# A nanobody against ribosomal protein uL23

The target is large ribosomal subunit protein uL23 from the Microgenomates group: MKLIPIVTEKSLKDAKAGRYTFTVLPGFNKAEIRKAVEGMFKVHVTGIATMNYRGGTKRNFRGQIRSKAASKKAIVTLAKDEKIDLFEEKKK

The starting nanobody, numbered sequentially rather than by an antibody scheme: QVQLQESGGGLVQPGGSLRLSCTASESFSGIIYIGWYRQISGKERELVARIRISTGSTDYSDSVKGRFTITRDNTKNTVYLQMNSLKRGDTAVYYCNALVYKDGAFSWIWGQGTQVTVSS

Co-folded model of the target and the binder:
């Protein structure tokens, strides 16, 4: 499983409050994402929310098919005093 | 991408020792943690030991503390697991594992696994 941290002004503020945001492949459910985050970072996940972003196909005026891949966003909440240091160290 | 090559498994008597090696195909740049998990037959993989590359700090499972030692050699891109005082309960497939941050993503990289068998 691959976890892509979403690093924005909002997500960095959320990280200070113990909420961490990732993009994941849409085939992973909440339980699988929880296990991956807990295993990768040795943390305890107390809450998880997912948002699905639809992929799609569009046919343009010339009949050409254009596609956008589906994606899923996960916001995980960690136990008190636990954190994922890599978010807070700001690797850029 | 980073690939892991393991060696050093085998058959050993109770009380004996083995040393496992795991070599990364690239420098440790981008590796967050590297270490070892094991899978005892009929059970899920469990952490054995790992090193955080940026700090050198180590984590051990309670079942191996005081018996196993993880070390690394940065010049060879290699980590070692020294396993002493082996018990029959240590029989498992041992997997080298790395947590990598590359191209904006965290991912686990796994070795092929090496069998360790402790029997008299």
């Amino acid at each position: 499983m691959k976890l892509i941290p979403i690093v924005t002004e909002k997500s960095l503020k959320d990280a200070k409050a113990g909420r961490y945001t990732f993009t994941v492949l849409p085939g992973f459910n909440k339980a699988e994402i929880r296990k991956a985050v807990e295993g990768m970072f040795k943390v305890h996940v107390t809450g998880i929310a997912t948002m699905n972003y639809r992929g799609g196909t569009k046919r343009n005026f010339r009949g050409q098919i254009r596609s956008k891949a589906a994606s899923k966003k996960a916001i995980v909440t960690l136990a008190k005093d636990e954190k994922i240091d890599l978010f807070e160290e700001k690797k850029k | 991408q980073v690939q892991l090559q393991e060696s050093g498994g085998g058959l050993v008597q109770p009380g004996g020792s083995l040393r496992l090696s795991c070599t990364a195909s690239e420098s440790f740049s981008g590796i967050i943690y590297i270490g070892w998990y094991r899978q005892i037959s009929g059970k899920e993989r469990e952490l054995v030991a790992r090193i955080r590359i940026s700090t050198g700090s180590t984590d051990y499972s309670d079942s191996v503390k005081g018996r196993f030692t993880i070390t690394r050699d940065n010049t060879k891109n290699t980590v070692y697991l020294q396993m002493n005082s082996l018990k029959r309960g240590d029989t498992a497939v041992y997997y080298c594992n790395a947590l990598v941050y590359k191209d904006g993503a965290f991912s686990w990289i796994w070795g092929q696994g090496t069998q360790v068998t402790v029997s008299s």

The site brings together the target's N-terminal stretch (M1 to P5), a helix end (G39 to F41) followed by K42, and the segment from D85 to E89. Nonpolar side chains sit among lysines and acids, and the binder's CDR3 supplies most of the starting contact. All structures and binding outcomes here are computed, and none has been measured.

## CDR3 and its neighbours

Trial 1 is W108M, and the variant is predicted to bind much more strongly. In CDR3, W108 lies against target G39 and M40, while methionine rests on M40. Since nothing is gained in contacts, I infer that a flexible side chain fits this helix end better than a rigid indole. M108 is carried forward.

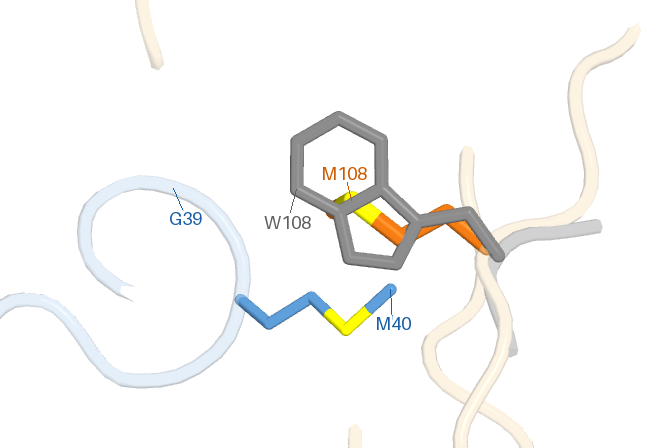
W108M beside target G39 and M40, with the old side chain gray, the new one orange and target residues blue. Dashes in these pictures mark polar contacts in a single prediction; the description keeps to bonds found in a majority of the models.

In trial 2, R50Y+Y101F+G104L is expected to raise affinity. Y50 in CDR2 keeps the contact with target K42 without opposing its charge. F101 stays on target P5 and trades K90 for F87, while position 104 still only grazes the target. Binder Y33 gains hydrogen bonds to the G39 and M40 backbone, although binder R52 loses its salt bridges and I32 leaves target L86. The credit cannot be divided here, and all three substitutions are kept.

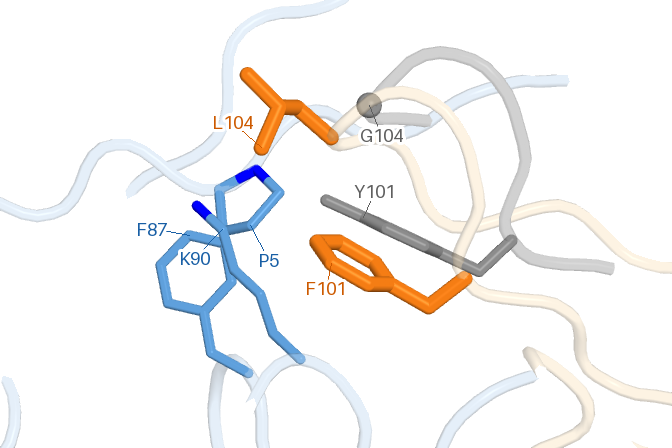
Y101F and G104L with target P5, F87 and K90.

Trial 3 brings in Y50R+F106Y+S107D, and predicted affinity is much lower. Y106 adds hydrogen bonds to the backbone of target D85 and L86, and D107 meets K2. However, arginine is back beside target K42, and binder Y33 loses its hold on the helix end, which may outweigh those gains.

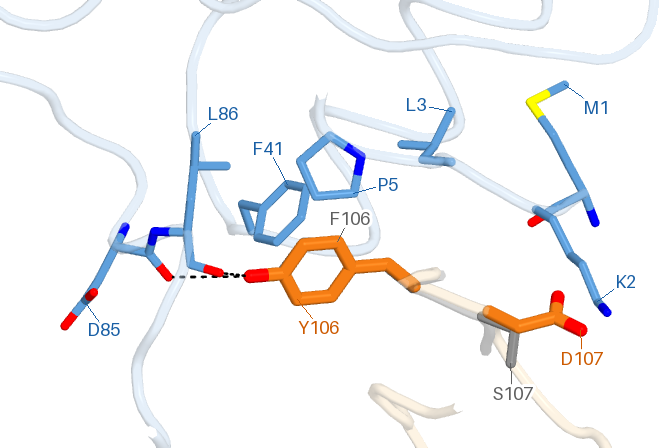
F106Y and S107D with target K2, L3, P5, F41, D85 and L86.

In trial 4, modelled binding by Y33V+A105W+M108I falls far behind the running best, and no reliable pose emerges. Valine cannot make Y33's hydrogen bonds, tryptophan adds bulk beside target K2, and isoleucine is stiffer than methionine against M40. Any of these could be responsible.

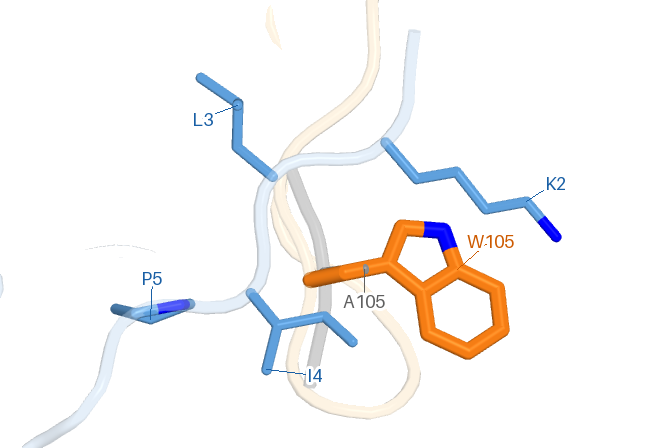
A105W beside target K2 to P5.

Trial 5, Y50M+L104G+A105Y, looks like a step backward in the prediction. Y105 extends its contact from target K2 to I4, but M50 only brushes K42, and G104 leaves a more flexible loop. The added aromatic surface apparently does not compensate.

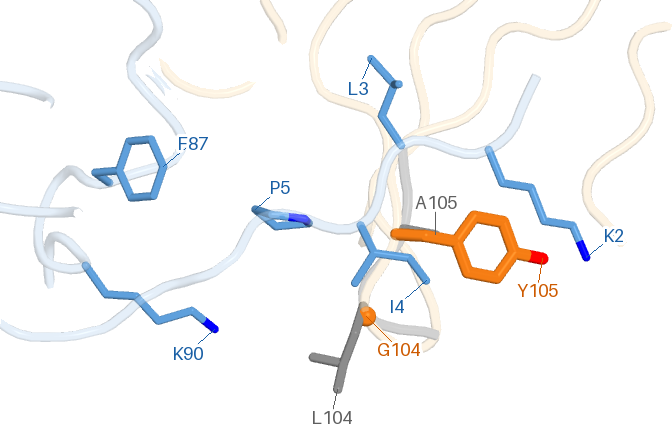
A105Y and L104G with target K2 to P5, F87 and K90.

## The charged rim and the centre

With G30H+S54R+S107Y in trial 6, the binder is predicted to bind better. In CDR2, the hydrogen bond from S54 to target E88 becomes a salt bridge from R54, and binder I32 settles against E88 too. Y107 lies against target K2, which serine hardly reached. Position 30 makes no lasting contact either way. Charge pairing and added packing are both plausible causes, and this becomes the running best.

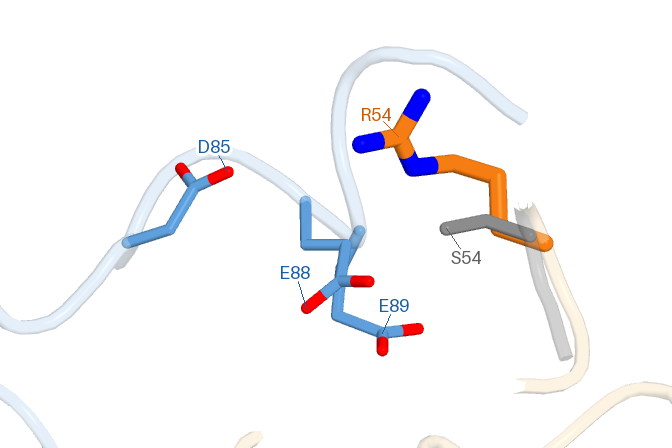
S54R with target D85, E88 and E89.

In trial 7, Y50N+L104D+F106H is predicted to bind much more weakly, with no trustworthy placement. All three substitutions make the binder more polar. I suspect histidine serves poorly where F106 covered target P5 and F41, but it is not tested alone.

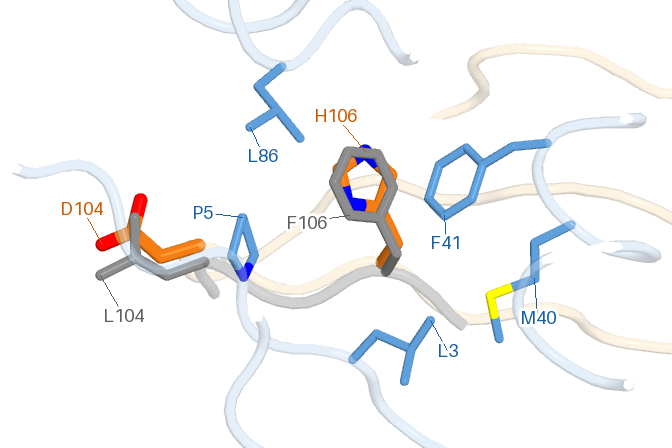
F106H and L104D laid onto the earlier design's pose, with target L3, P5, M40, F41 and L86.

Trial 8, I32M+Y33F+R54V, is expected to lower affinity sharply. F33 still lies against target M40 and K42, but without a hydroxyl it loses the backbone hydrogen bonds. V54 gives up the salt bridge to E88, and M32 leaves that residue too. Keeping the ring's packing seems insufficient when these polar anchors go together.

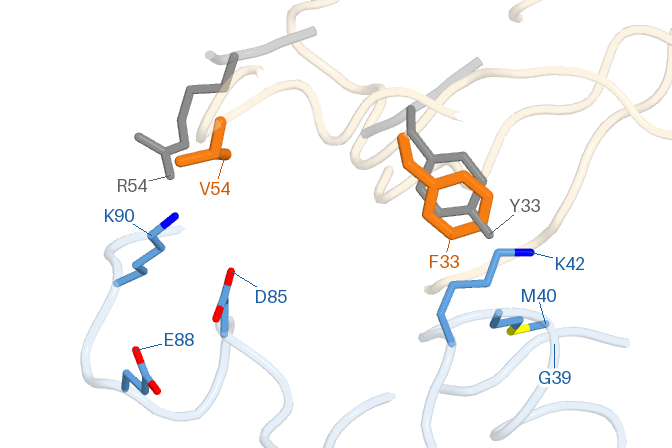
Y33F and R54V with target G39, M40, K42, D85, E88 and K90.

Once Y50R+L104G+M108F is in the sequence in trial 9, computed affinity is far lower and the pose is uncertain. This restores a positive charge near target K42 and an aromatic ring near M40, and strips the side chain from 104. Their separate effects cannot be read.

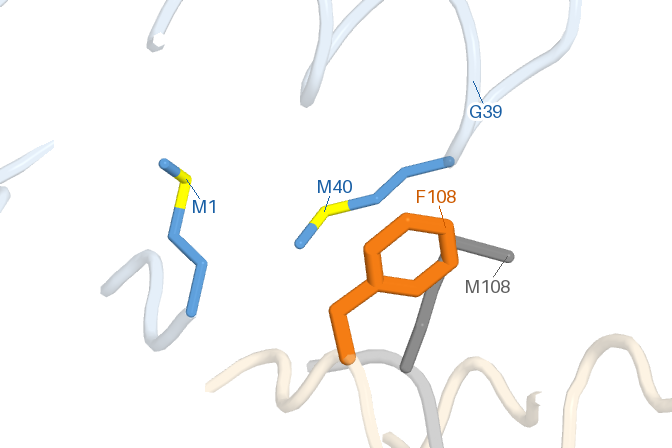
M108F with target M1, G39 and M40.

## The nonpolar patch around F41

In trial 10, predicted binding by Y33M+L99I+F106G trails the running best badly, without a dependable pose. Glycine removes the ring covering target P5 and F41, isoleucine reshapes the contact with M40 and F41, and methionine lacks Y33's hydroxyl. The centre of the interface probably loses too much at once.

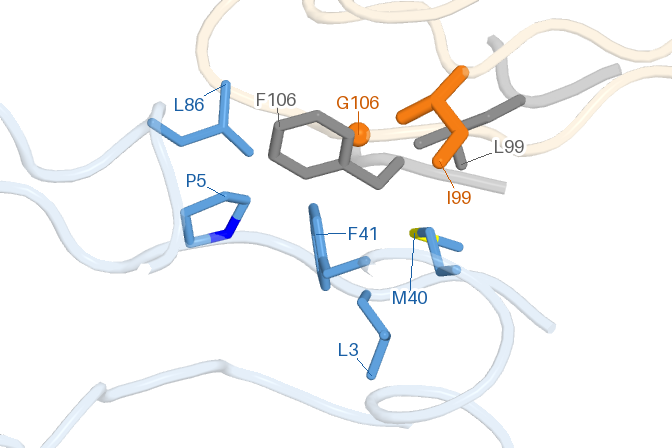
F106G and L99I with target L3, P5, M40, F41 and L86.

Trial 11, H30Y+F106E+M108R, looks like a large setback in the model, which cannot place it convincingly. Position 30 had no stable contact to lose. The other substitutions put charges where the binder met target P5, F41 and M40, and burying charge against such side chains is usually costly.

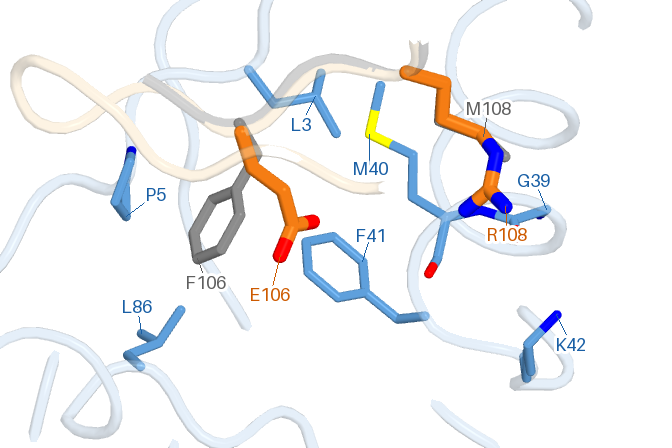
F106E and M108R laid onto the earlier design's pose, with target P5, M40, F41 and their neighbours.

With L99R+A105G+F106Y in trial 12, the binder is predicted to bind far worse. R99 hydrogen-bonds to the target M40 backbone but loses leucine's contact with F41, and G105 only skims K2. Y106 reaches target E89, while binder Y33 loses its hydrogen bonds and I32 leaves E88. The new polar contacts apparently do not replace the old arrangement.

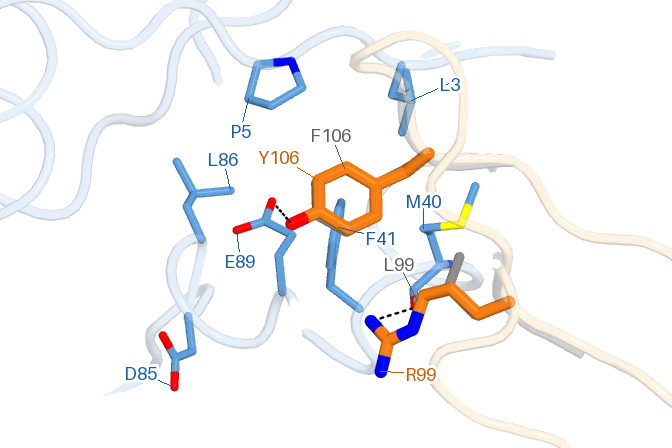
F106Y and L99R with target L3, P5, M40, F41, L86 and E89.

In trial 13, I32V+F106M+Y107P is predicted to bind much more weakly and finds no settled pose. Valine shortens the side chain facing target E88, and methionine replaces the ring on P5 and F41. Proline removes the ring against K2 and may distort the backbone next to 106, which pairs with target L3.

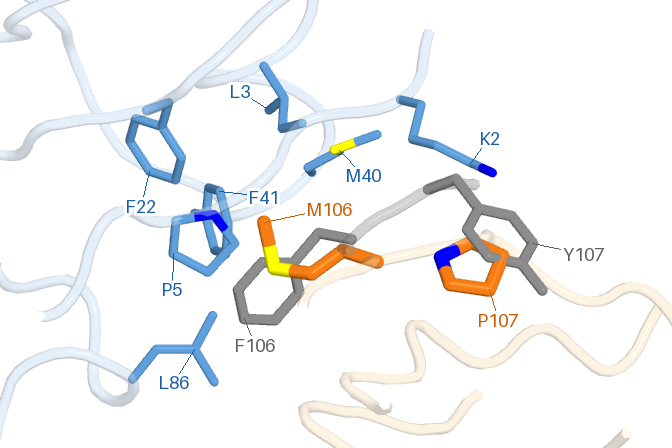
F106M and Y107P with target K2, L3, P5, F22, M40, F41 and L86.

## Around K42 and the CDR3 tip

Trial 14 is Y50R alone, which is expected to lower affinity greatly. Arginine still touches target K42 but brings like charges close together, and binder Y33 loses its packing on M40 and K42. Repulsion is the natural inference, and it may also have contributed in trials 3 and 9.

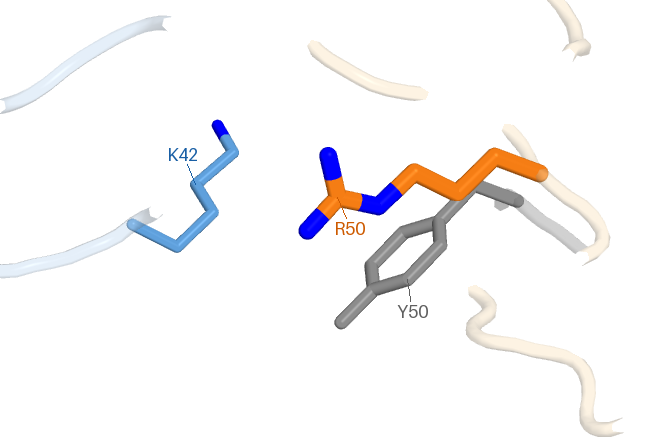
Y50R beside target K42.

With L104H in trial 15, predicted affinity is essentially unchanged. Both side chains only graze target L3, I4 and P5, while binder I32 shifts from E88 to E89. This position seems exposed enough to accept a polar ring. L104 stays.

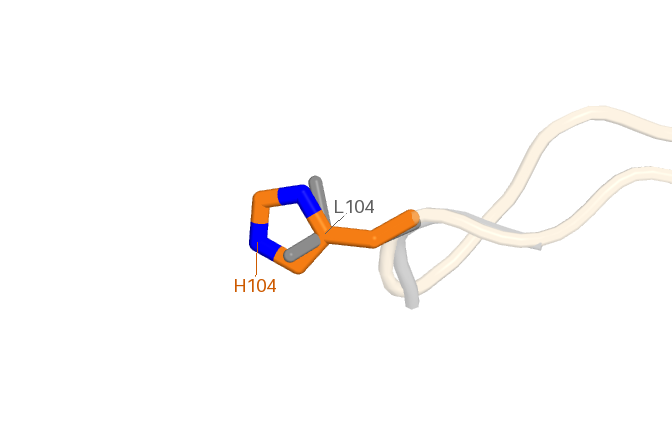
L104H, with no target residue close enough to be drawn.

In trial 16, modelled binding by I32M+Y50T+L104I resembles that of the running best. M32 keeps the contact with target E88, I104 reaches I4, and T50 scarcely touches K42. Position 50 therefore seems not to require a ring, though gains and losses could be cancelling. Nothing is carried forward.

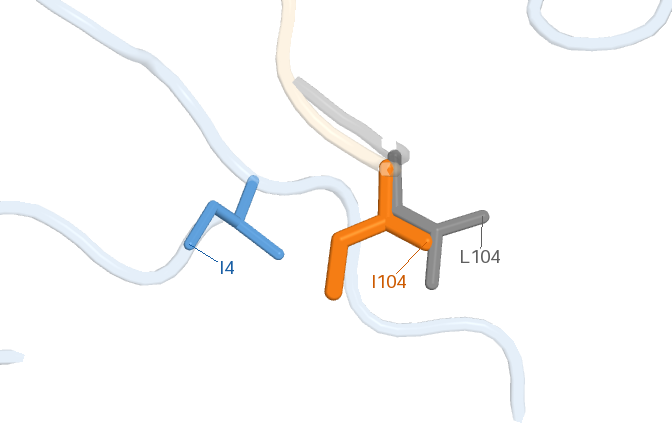
L104I beside target I4.

Trial 17, Y33F+L104G+F106Y, looks like a step down in predicted affinity. F33 loses the backbone hydrogen bonds and hardly reaches target M40, binder I32 leaves E88, and G104 remains peripheral. Y106 keeps phenylalanine's contacts and adds target L86, which apparently does not offset the losses.

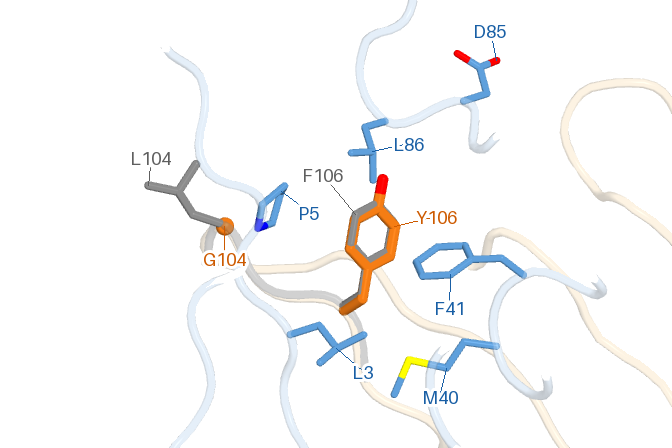
F106Y and L104G with target L3, P5, M40, F41, D85 and L86.

## What the target asks of a binder

The best design comes from trial 6 and carries G30H+R50Y+S54R+Y101F+G104L+S107Y+W108M. It is predicted to bind far better than the start, with a confidently modelled interface: QVQLQESGGGLVQPGGSLRLSCTASESFSHIIYIGWYRQISGKERELVAYIRIRTGSTDYSDSVKGRFTITRDNTKNTVYLQMNSLKRGDTAVYYCNALVFKDLAFYMIWGQGTQVTVSS

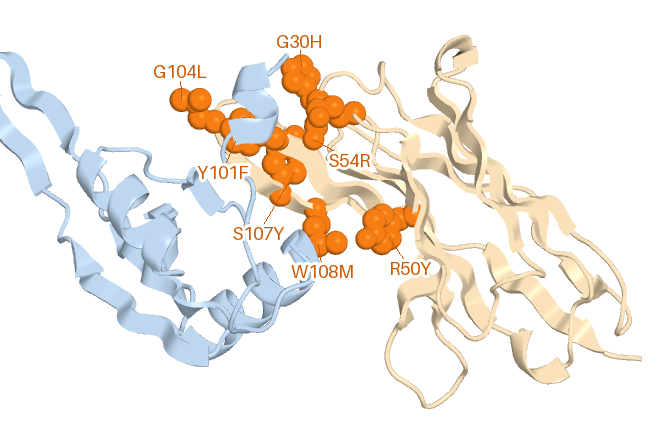
The final complex, with the target pale blue, the binder pale orange and side chains that differ from the start as orange spheres.

The predictions favor a nonpolar centre. Binder F106 covers target P5 and F41 and pairs its backbone with L3, while L99 covers M40 and F41, and F101 rests on P5. At 108, methionine clearly outperforms tryptophan against M40. Binder Y33 anchors the helix end through hydrogen bonds to the G39 and M40 backbone. Every variant replacing Y33 or F106 fares worse, even with the conservative Y33F or F106Y, though always alongside other substitutions.

At the rim, the predictions favor R54 and I32 against target E88, and a small A105 with aromatic Y107 against K2. Target K42 is best met by neutral residues, here Y50 and a hydrogen bond from framework Y37. Position 104 accepts leucine, histidine or isoleucine, whereas its glycine and aspartate variants lose ground in combination. The clearest thing to avoid is arginine at 50, followed, less certainly, by charge in the nonpolar centre and loss of the Y33 hydroxyl.